# A helical minibinder for a DUF3868 protein from Prevotella disiens

The site on this DUF3868 domain-containing protein from Prevotella disiens posed a problem of mixed chemistry. Nonpolar side chains lay among charged ones, spread over strands, loops and a stretch of helix. Covering nonpolar surface generally favors binding, but stripping water from a charged group is costly unless it finds a new partner.

Target sequence: MKKILFTLLLTFTCLNISAQTKKIQDREYYIYTTFLFPSIEISKGTWKVPIINLISFKEHPFVSENNRPLLFDSGKAAQNYLCLQGWEEFSKGDIFHTYKKRVTKEVLEREVEKSKSSASYEEVLNAYNRDINKYPSMAGYKMVKVEGQVDISEK

The binder was a minibinder of 68 residues with two helices, and it started as: SKEKLKKEIKKLAKKLIKALEKLMKLEEELAASGGNNSEIKEEIEEAMDEIRDIIREMQFLIMLMARQ

In silico complex, binder last:
Amino acid sequence: MKKILFTLLLTFTCLNISAQTKKIQDREYYIYTTFLFPSIEISKGTWKVPIINLISFKEHPFVSENNRPLLFDSGKAAQNYLCLQGWEEFSKGDIFHTYKKRVTKEVLEREVEKSKSSASYEEVLNAYNRDINKYPSMAGYKMVKVEGQVDISEK
Amino acid sequence: SKEKLKKEIKKLAKKLIKALEKLMKLEEELAASGGNNSEIKEEIEEAMDEIRDIIREMQFLIMLMARQ
């Protein structure tokens, strides 16, 4: 009696694990962000490295635990922490490095819905061009609509 | 030119590092005050606005550099 029940339980557990693994492998969902690792002098002669999340600006950009920004001895130490948190490097740019983290479909849908909104092209171009006009480095340029895309052009 | 744009981006990166240091110090001050200091919270929001503005200018310059 005990051995038969144990065998049935193991069989049901194995079937459930296999079905869950198959579901996960059918589709993988990711969130994407950019992390920066600036070296900061936190006190005289003491340099530390925080993790700055450029896309998650909702409350503050610092990756934190217990509402306190985390500090590391190096950018590599900070990257090791991100690896333990499930982040993977997706691409390297000259300045910005993009990371991805596997998430459930439900988490991804929630993040998309939180951020999603819409505006007219005129509203978007006006907003961008107000910002560009603030920057002497952008003198002589404007944002325009080209074939359904927003792009940068010389005035 | 691409070199002029890289120079501007480097200048902005230095400003960004300084703004991030300021934000870190303000966050520490807020925590030390018990987390409920409206003056420090306002300074944090101003520092966040500065950081966002620097990043936005860098994004425009990177976009322009990609077109060169």

Each design was compared with the baseline, meaning the best design up to that point. All structures and changes in binding described here were computed, and none was measured.

## Nonpolar positions along the helices

The first design changed leucine 61 to valine in the binder's second helix. The starting binder could not be placed reliably on the target, so Leu61 had no assignable partners. Predicted binding after this substitution remained comparable. The placement stayed uncertain with the smaller side chain, and the starting sequence remained the baseline.

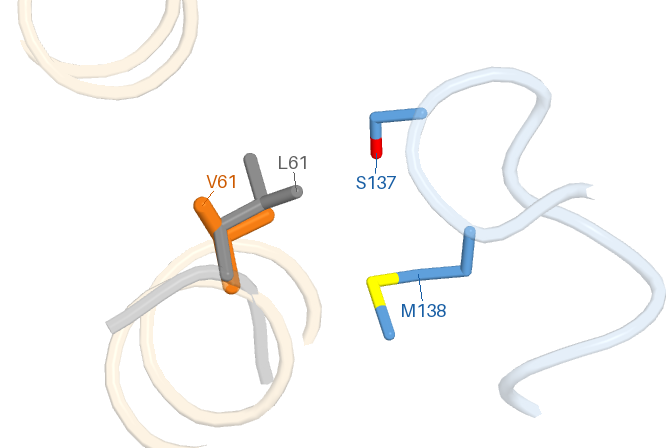
Leucine 61 to valine, with the old side chain in gray, the new one in orange, and target Ser137 and Met138 in blue. Only one of the repeated predictions is pictured each time, with dashes for its possible hydrogen bonds; the text follows the consensus of the predictions, so the two can differ.

In the first helix, the next design changed leucine 20 to tyrosine, again at a position with no defined contacts. I judged it a loser for predicted binding, and it was dropped. No reliable arrangement emerged to explain the loss, although a rigid ring with a hydroxyl may have been harder to accommodate than leucine.

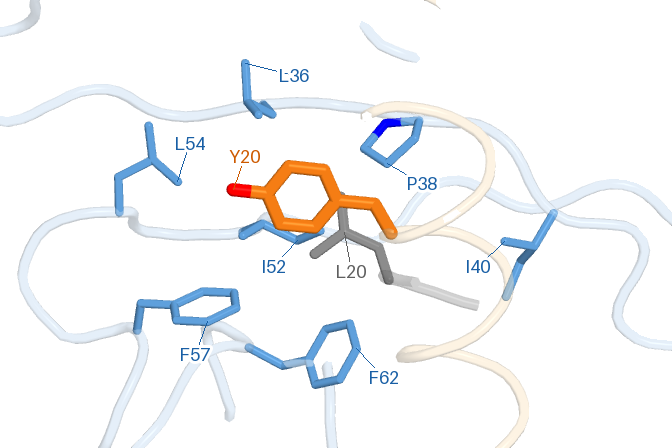
Leucine 20 to tyrosine, shown with target residues including Pro38, Ile40, Ile52 and Phe62.

Another design paired leucine 20 to isoleucine with methionine 63 to glutamine, one in each helix and neither with known partners. The computed affinity was about the same, and neither substitution was kept. The complex was still poorly defined. Isoleucine plausibly served as a nonpolar replacement of the same size, though opposing effects could have cancelled.

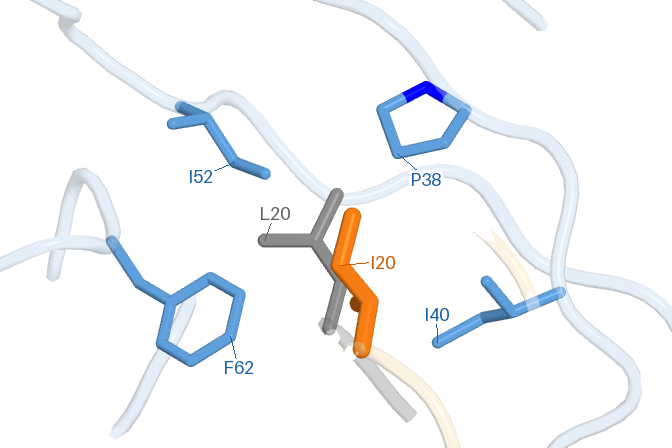
Leucine 20 to isoleucine, shown with target Pro38, Ile40, Ile52 and Phe62.

Leucine 20 to tryptophan was then combined with leucine 64 to isoleucine, near the end of the second helix. Neither leucine had established contacts. In this variant, the modelled interaction was weakened, and the baseline stood. With no dependable structure the cause remained open, but both designs with an aromatic residue at position 20 had lost ground, suggesting limited room there.

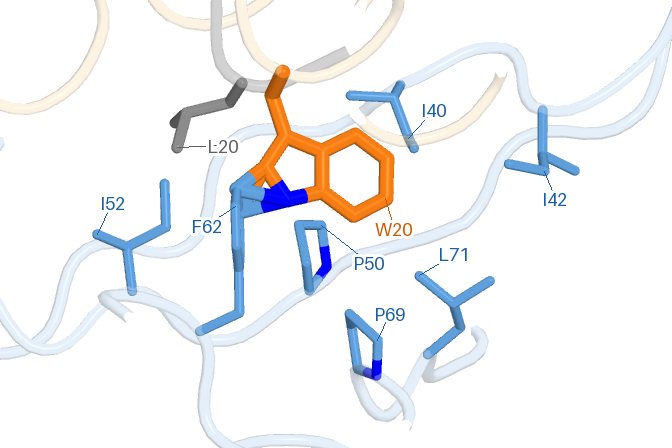
Leucine 20 to tryptophan, shown with target residues including Ile40, Ile42, Phe62 and Leu71.

Aspartate 53 to isoleucine and methionine 58 to tyrosine came together in the second helix, where the original partners were likewise unknown. The predicted outcome for engagement of the target was a loss, so both were discarded. The pair removed a charge and added a ring, but there were no trustworthy contacts to show which mattered.

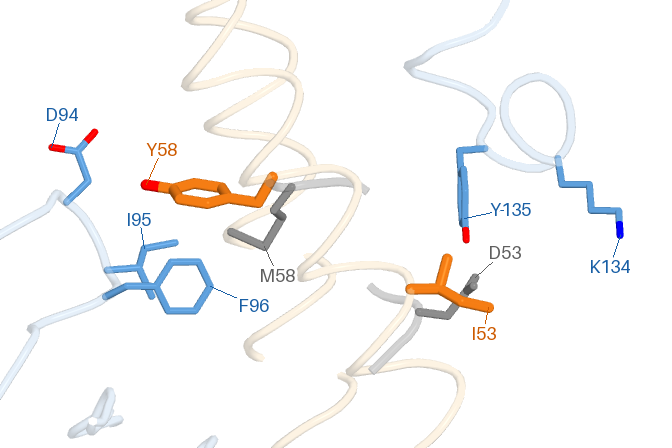
Methionine 58 to tyrosine and aspartate 53 to isoleucine, shown with target Asp94, Ile95, Phe96, Lys134 and Tyr135.

## The glutamates of the first helix

Glutamate 27 to methionine replaced an acid of undetermined contacts with a flexible, nonpolar side chain. My reading of the prediction was that it strengthened binding. The binder now took a well-defined position, with Met27 resting against target Phe62. Methionine probably suited that aromatic ring better than a carboxylate, which is costly to remove from water. This design became the baseline.

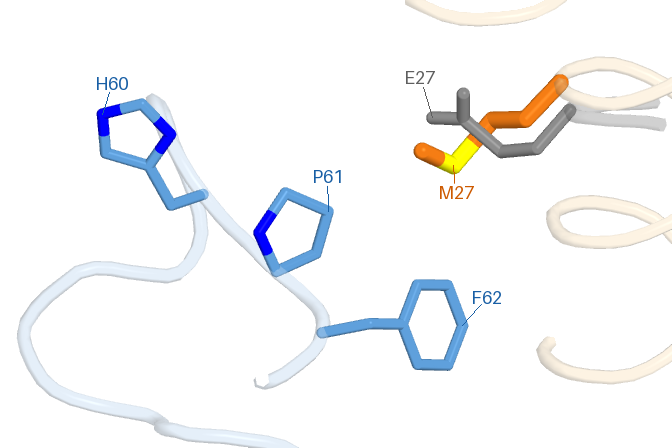
Glutamate 27 to methionine, shown with target His60, Pro61 and Phe62.

On the same helix, glutamate 21 to leucine altered a residue that lay against target Ile40 and hydrogen-bonded to the backbone of target Glu41. Predicted binding deteriorated, and Glu21 was retained. The variant had no reliable placement. Leucine's side chain cannot form hydrogen bonds, so losing that link to the target strand was a likely cause.

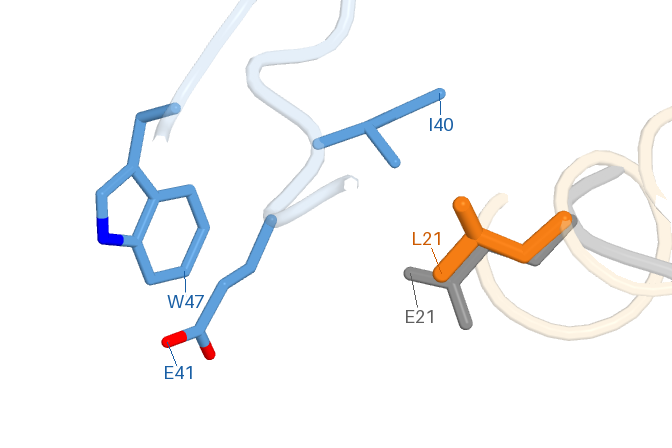
Glutamate 21 to leucine, shown with target Ile40, Glu41 and Trp47.

## The face of the second helix

The next design combined aspartate 53 to tryptophan with glutamate 57 to methionine. Binder Asp53 had formed a salt bridge with target Lys134 and both packed against and hydrogen-bonded to Tyr135, though it sat near the like charge of target Asp131. Binder Glu57 had touched the same tyrosine and hydrogen-bonded to target Ser137. I counted the pair a predicted loser for binding, and it was not kept. The new contacts could not be resolved, but the polar interactions given up may have outweighed any relief from repulsion.

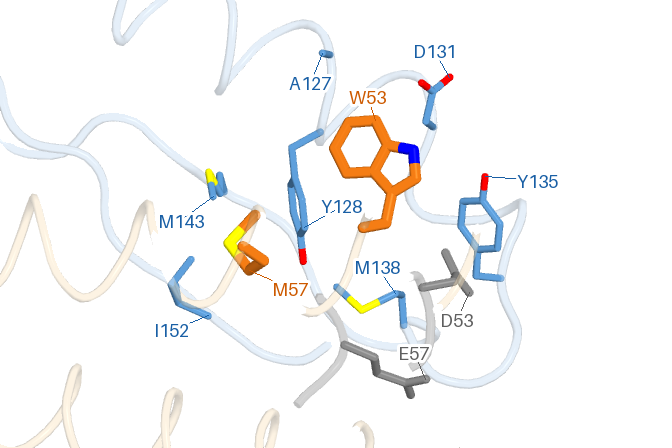
Aspartate 53 to tryptophan and glutamate 57 to methionine, shown with target residues including Tyr128, Asp131, Tyr135 and Met138.

Leucine 61 to phenylalanine was tried alone. In the baseline, Leu61 lay against Ser137 and Met138 in a target loop. After the substitution, the expected affinity was lower, so leucine stayed. The binder no longer settled into a clear position. Since valine had been tolerated in the starting sequence, the ring may have been too bulky for this spot.

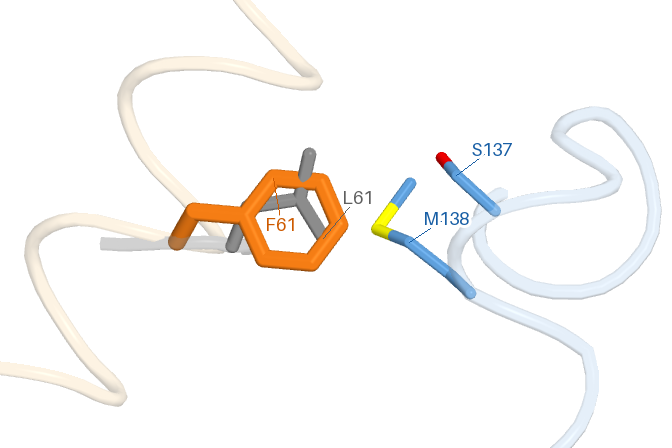
Leucine 61 to phenylalanine, shown with target Ser137 and Met138.

A broader design joined glutamate 57 to glycine, leucine 61 to phenylalanine and methionine 63 to isoleucine. On the target, the glutamate had contacted Tyr135 and Ser137, the leucine Ser137 and Met138, and the methionine Met143 and Ile152. The modelled interaction was weakened in this variant, and none of the three was adopted. Its geometry was uncertain. Phenylalanine alone could have explained a loss, while glycine may also have loosened the helix.

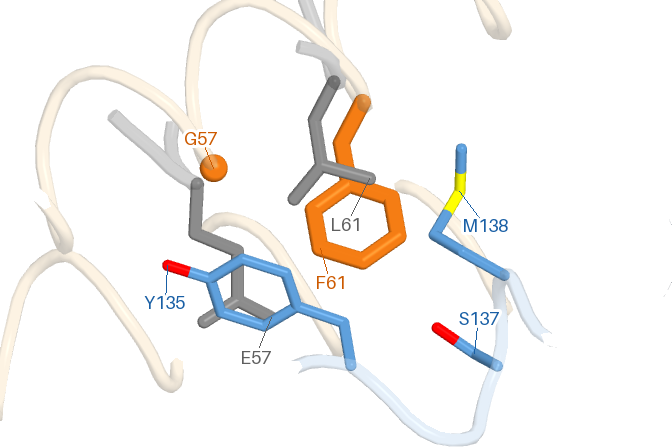
Leucine 61 to phenylalanine and glutamate 57 to glycine, shown with target Tyr135, Ser137 and Met138.

Earlier in this helix, isoleucine 51 to threonine altered a residue that leaned on target Phe57. The computed outcome was essentially no change in engagement, and the baseline kept Ile51. Threonine still reached Phe57, perhaps because it shares isoleucine's branched shape. Binder Arg56 also ceased to sit near the like charge of target Lys134, without evident net benefit.

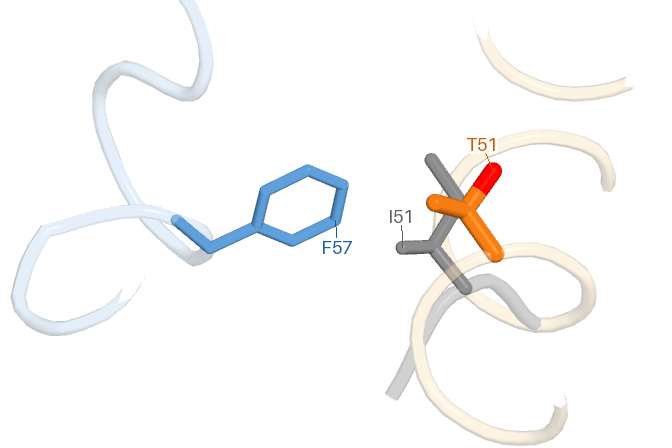
Isoleucine 51 to threonine, shown with target Phe57.

Leucine 61 to phenylalanine was next paired with arginine 67 to alanine. Leu61 had met target Ser137 and Met138, while Arg67, at the helix's end, had formed a salt bridge with target Asp151. I read the prediction as a large weakening of binding, and the design was set aside. It gave no credible arrangement. The loss exceeded that from phenylalanine alone, suggesting that the salt bridge mattered, although the alanine was never tested separately.

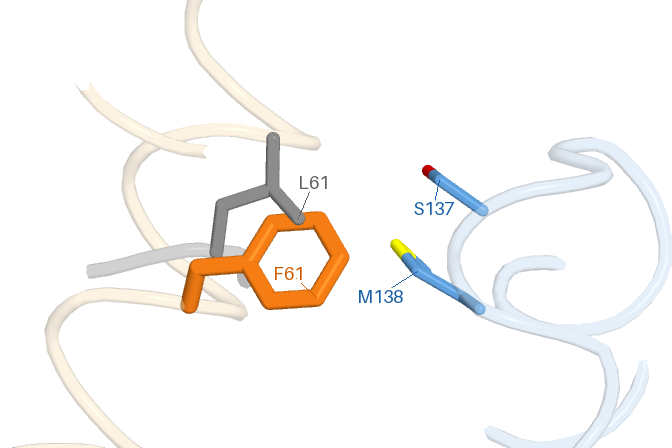
Leucine 61 to phenylalanine, shown beside target Ser137 and Met138.

Phenylalanine 60 to tryptophan and leucine 64 to tyrosine enlarged two residues a helical turn apart. Phe60 had nestled among target Tyr128, Asp131, Ile132, Tyr135, Met138 and Met143, and Leu64 against target Met138, Tyr141 and Ile152. Modelled binding deteriorated, leaving the baseline unchanged. The variant could not be positioned with confidence. Crowding of an already filled surface was plausible, but could not be pinned on either substitution.

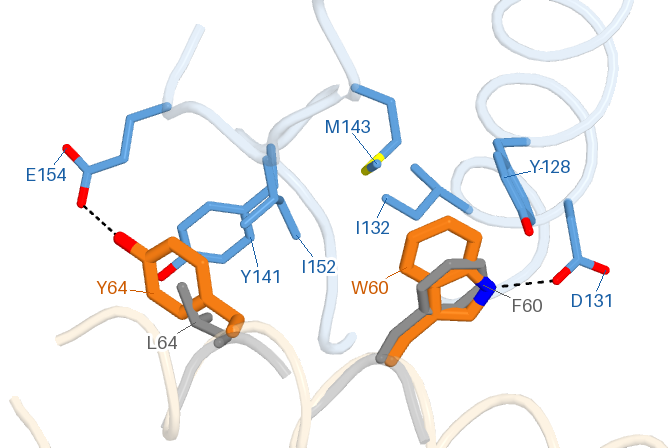
Phenylalanine 60 to tryptophan and leucine 64 to tyrosine, shown with target residues including Tyr128, Ile132, Tyr141 and Ile152.

## The surface around target Ile95 and Phe96

Lysine 10 to tyrosine and alanine 13 to tyrosine changed two first-helix residues that had made no persistent contact with the target. I called the pair a winner for predicted binding, and both joined Met27 in the baseline. Tyr10 now lay against target Ile95, and Tyr13 against target Leu36. The binder also shifted, so that its Glu8, Met48 and Ile51 lost their respective contacts with target Ser137, Lys58 and Phe57. The rings probably covered nonpolar loop surface that the old residues had left open, but their separate contributions, and that of the shift, were unknown.

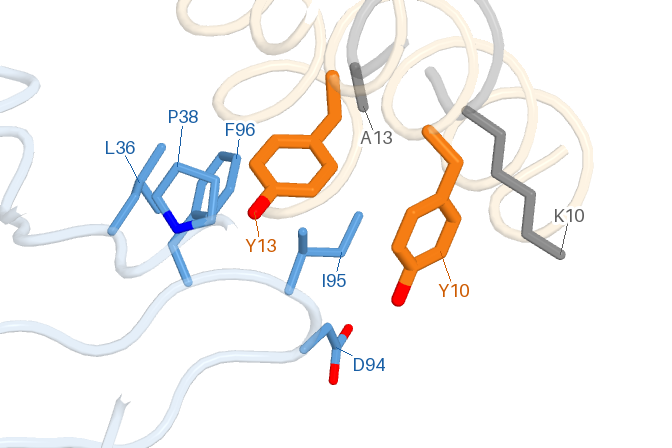
Alanine 13 to tyrosine and lysine 10 to tyrosine, shown with target Leu36, Pro38, Asp94, Ile95 and Phe96.

In the second helix, isoleucine 62 to alanine shortened a side chain that touched target Phe96. The predicted affinity was higher, and the substitution was carried forward. Ala62 still touched Phe96, and binder Glu57 gained a contact with target Met138. These contacts did not fully explain the gain. Removing isoleucine's branch next to the backbone may have favored the helix or let it seat more comfortably.

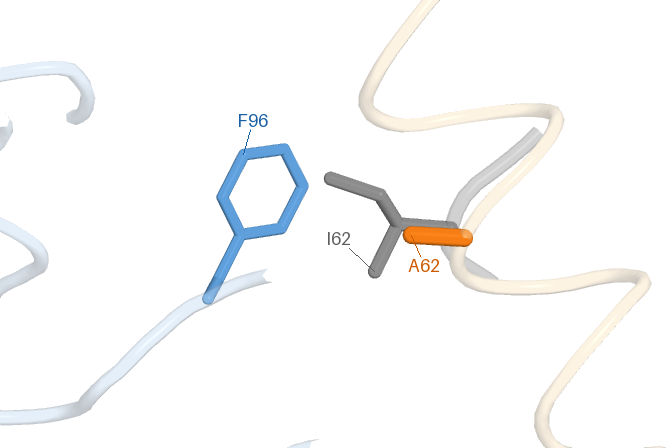
Isoleucine 62 to alanine, shown with target Phe96.

## The target loops at Leu54 and Arg68

One design combined methionine 24 to isoleucine and alanine 31 to glutamate in the first helix with glutamine 59 to alanine in the second. Met24 had rested on target Ile40, Phe62 and Pro69, Ala31 had no regular partner, and Gln59 had only grazed target Leu54, Ile55 and Phe96. In this variant, the computed interaction was strengthened, and all three entered the baseline.

Ile24 now met target Leu71, Glu31 brushed target Arg68, and Ala59 sat against target Leu54. Elsewhere, binder Ile9 moved from target Ile95 to Phe96, binder Tyr10 gained a hydrogen bond to target Asp94, and binder Tyr13 reached target Ile95. The salt bridge from binder Lys2 to target Asp94 disappeared, as did a contact between binder Met27 and target His60. Shorter side chains at positions 24 and 59 may have allowed a closer fit, but no single substitution could take the credit.

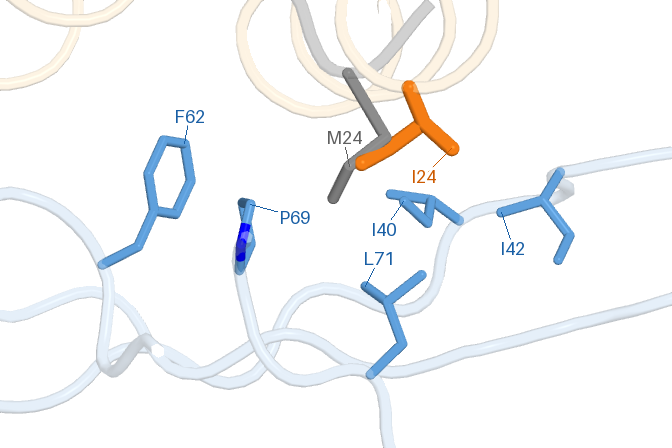
Methionine 24 to isoleucine, shown with target Ile40, Ile42, Phe62, Pro69 and Leu71.

Glutamate 28 to aspartate was paired with alanine 62 to tryptophan. Glu28, in the first helix, had lacked a lasting contact, while Ala62 had touched target Phe96. The predicted outcome for engagement was an improvement, and both were kept. Asp28 formed a salt bridge with target Arg68, and Trp62 spread across target Thr34, Leu54 and Phe96. Binder Ile24 also gained target Pro69, and binder Met27 gained target Arg68.

Either the charge pair or the broader packing could have driven the gain. The accommodation of tryptophan suggested that isoleucine's drawback at position 62 had been shape more than size, since neither alanine nor tryptophan branches next to the backbone.

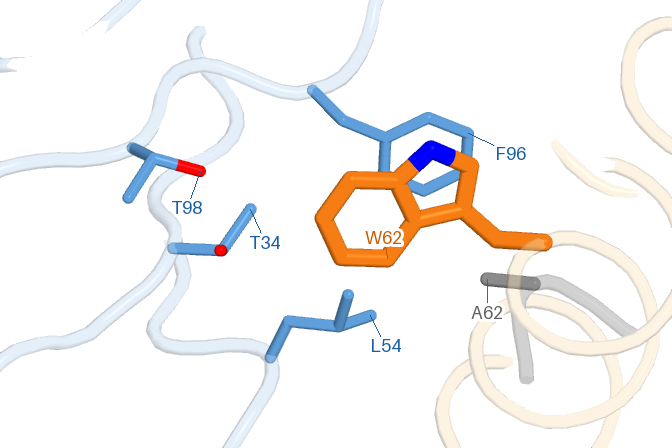
Alanine 62 to tryptophan, shown with target Thr34, Leu54, Phe96 and Thr98.

## The whole interface

That design was the best overall, with far better predicted binding than the start and a confidently modelled interface.

Final sequence: SKEKLKKEIYKLYKKLIKALEKLIKLMDELEASGGNNSEIKEEIEEAMDEIRDIIREMAFLWMLMARQ

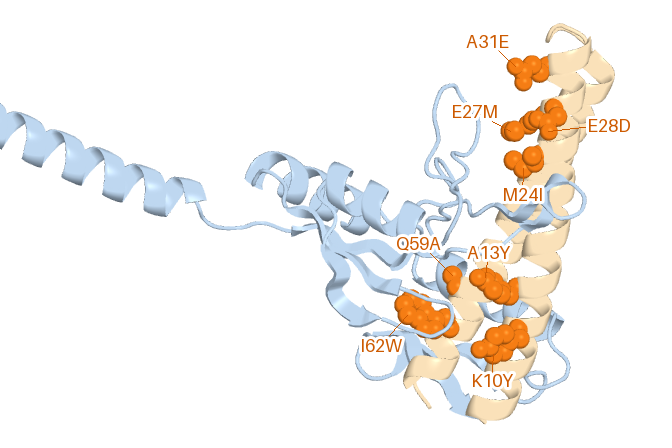
The whole final complex, with the target in pale blue, the binder in pale orange, and side chains that differ from the start as orange spheres.

On the first helix, the predictions favored methionine over glutamate at position 27, the substitution that first produced a defined complex. They also favored tyrosines at 10 and 13, tested as a pair, against target Ile95 and Leu36. Aliphatic residues at 17, 20 and 24 covered the nonpolar surface that included target Pro38, Ile40, Phe62 and Leu71.

On the second helix, the favored design had alanine at 59 and tryptophan at 62 over target Leu54, each introduced alongside other substitutions. Binder Phe60, Leu61 and Leu64 supplied nonpolar packing around target Tyr128, Ile132, Tyr135 and Ile152. Charged residues were favored where they had specific partners: binder Glu21 with the backbone of target Glu41, Asp28 with target Arg68, and Arg67 with target Asp151.

The predictions argued against aromatic rings at 20 and 61, isoleucine at 62, enlarging 60 and 64 together, and replacing hydrogen-bonded acids with nonpolar residues at 21 or jointly at 53 and 57. Overall, they favored added bulk where the binder had made little contact, with its well-packed core and its polar links at 21 and 67 preserved.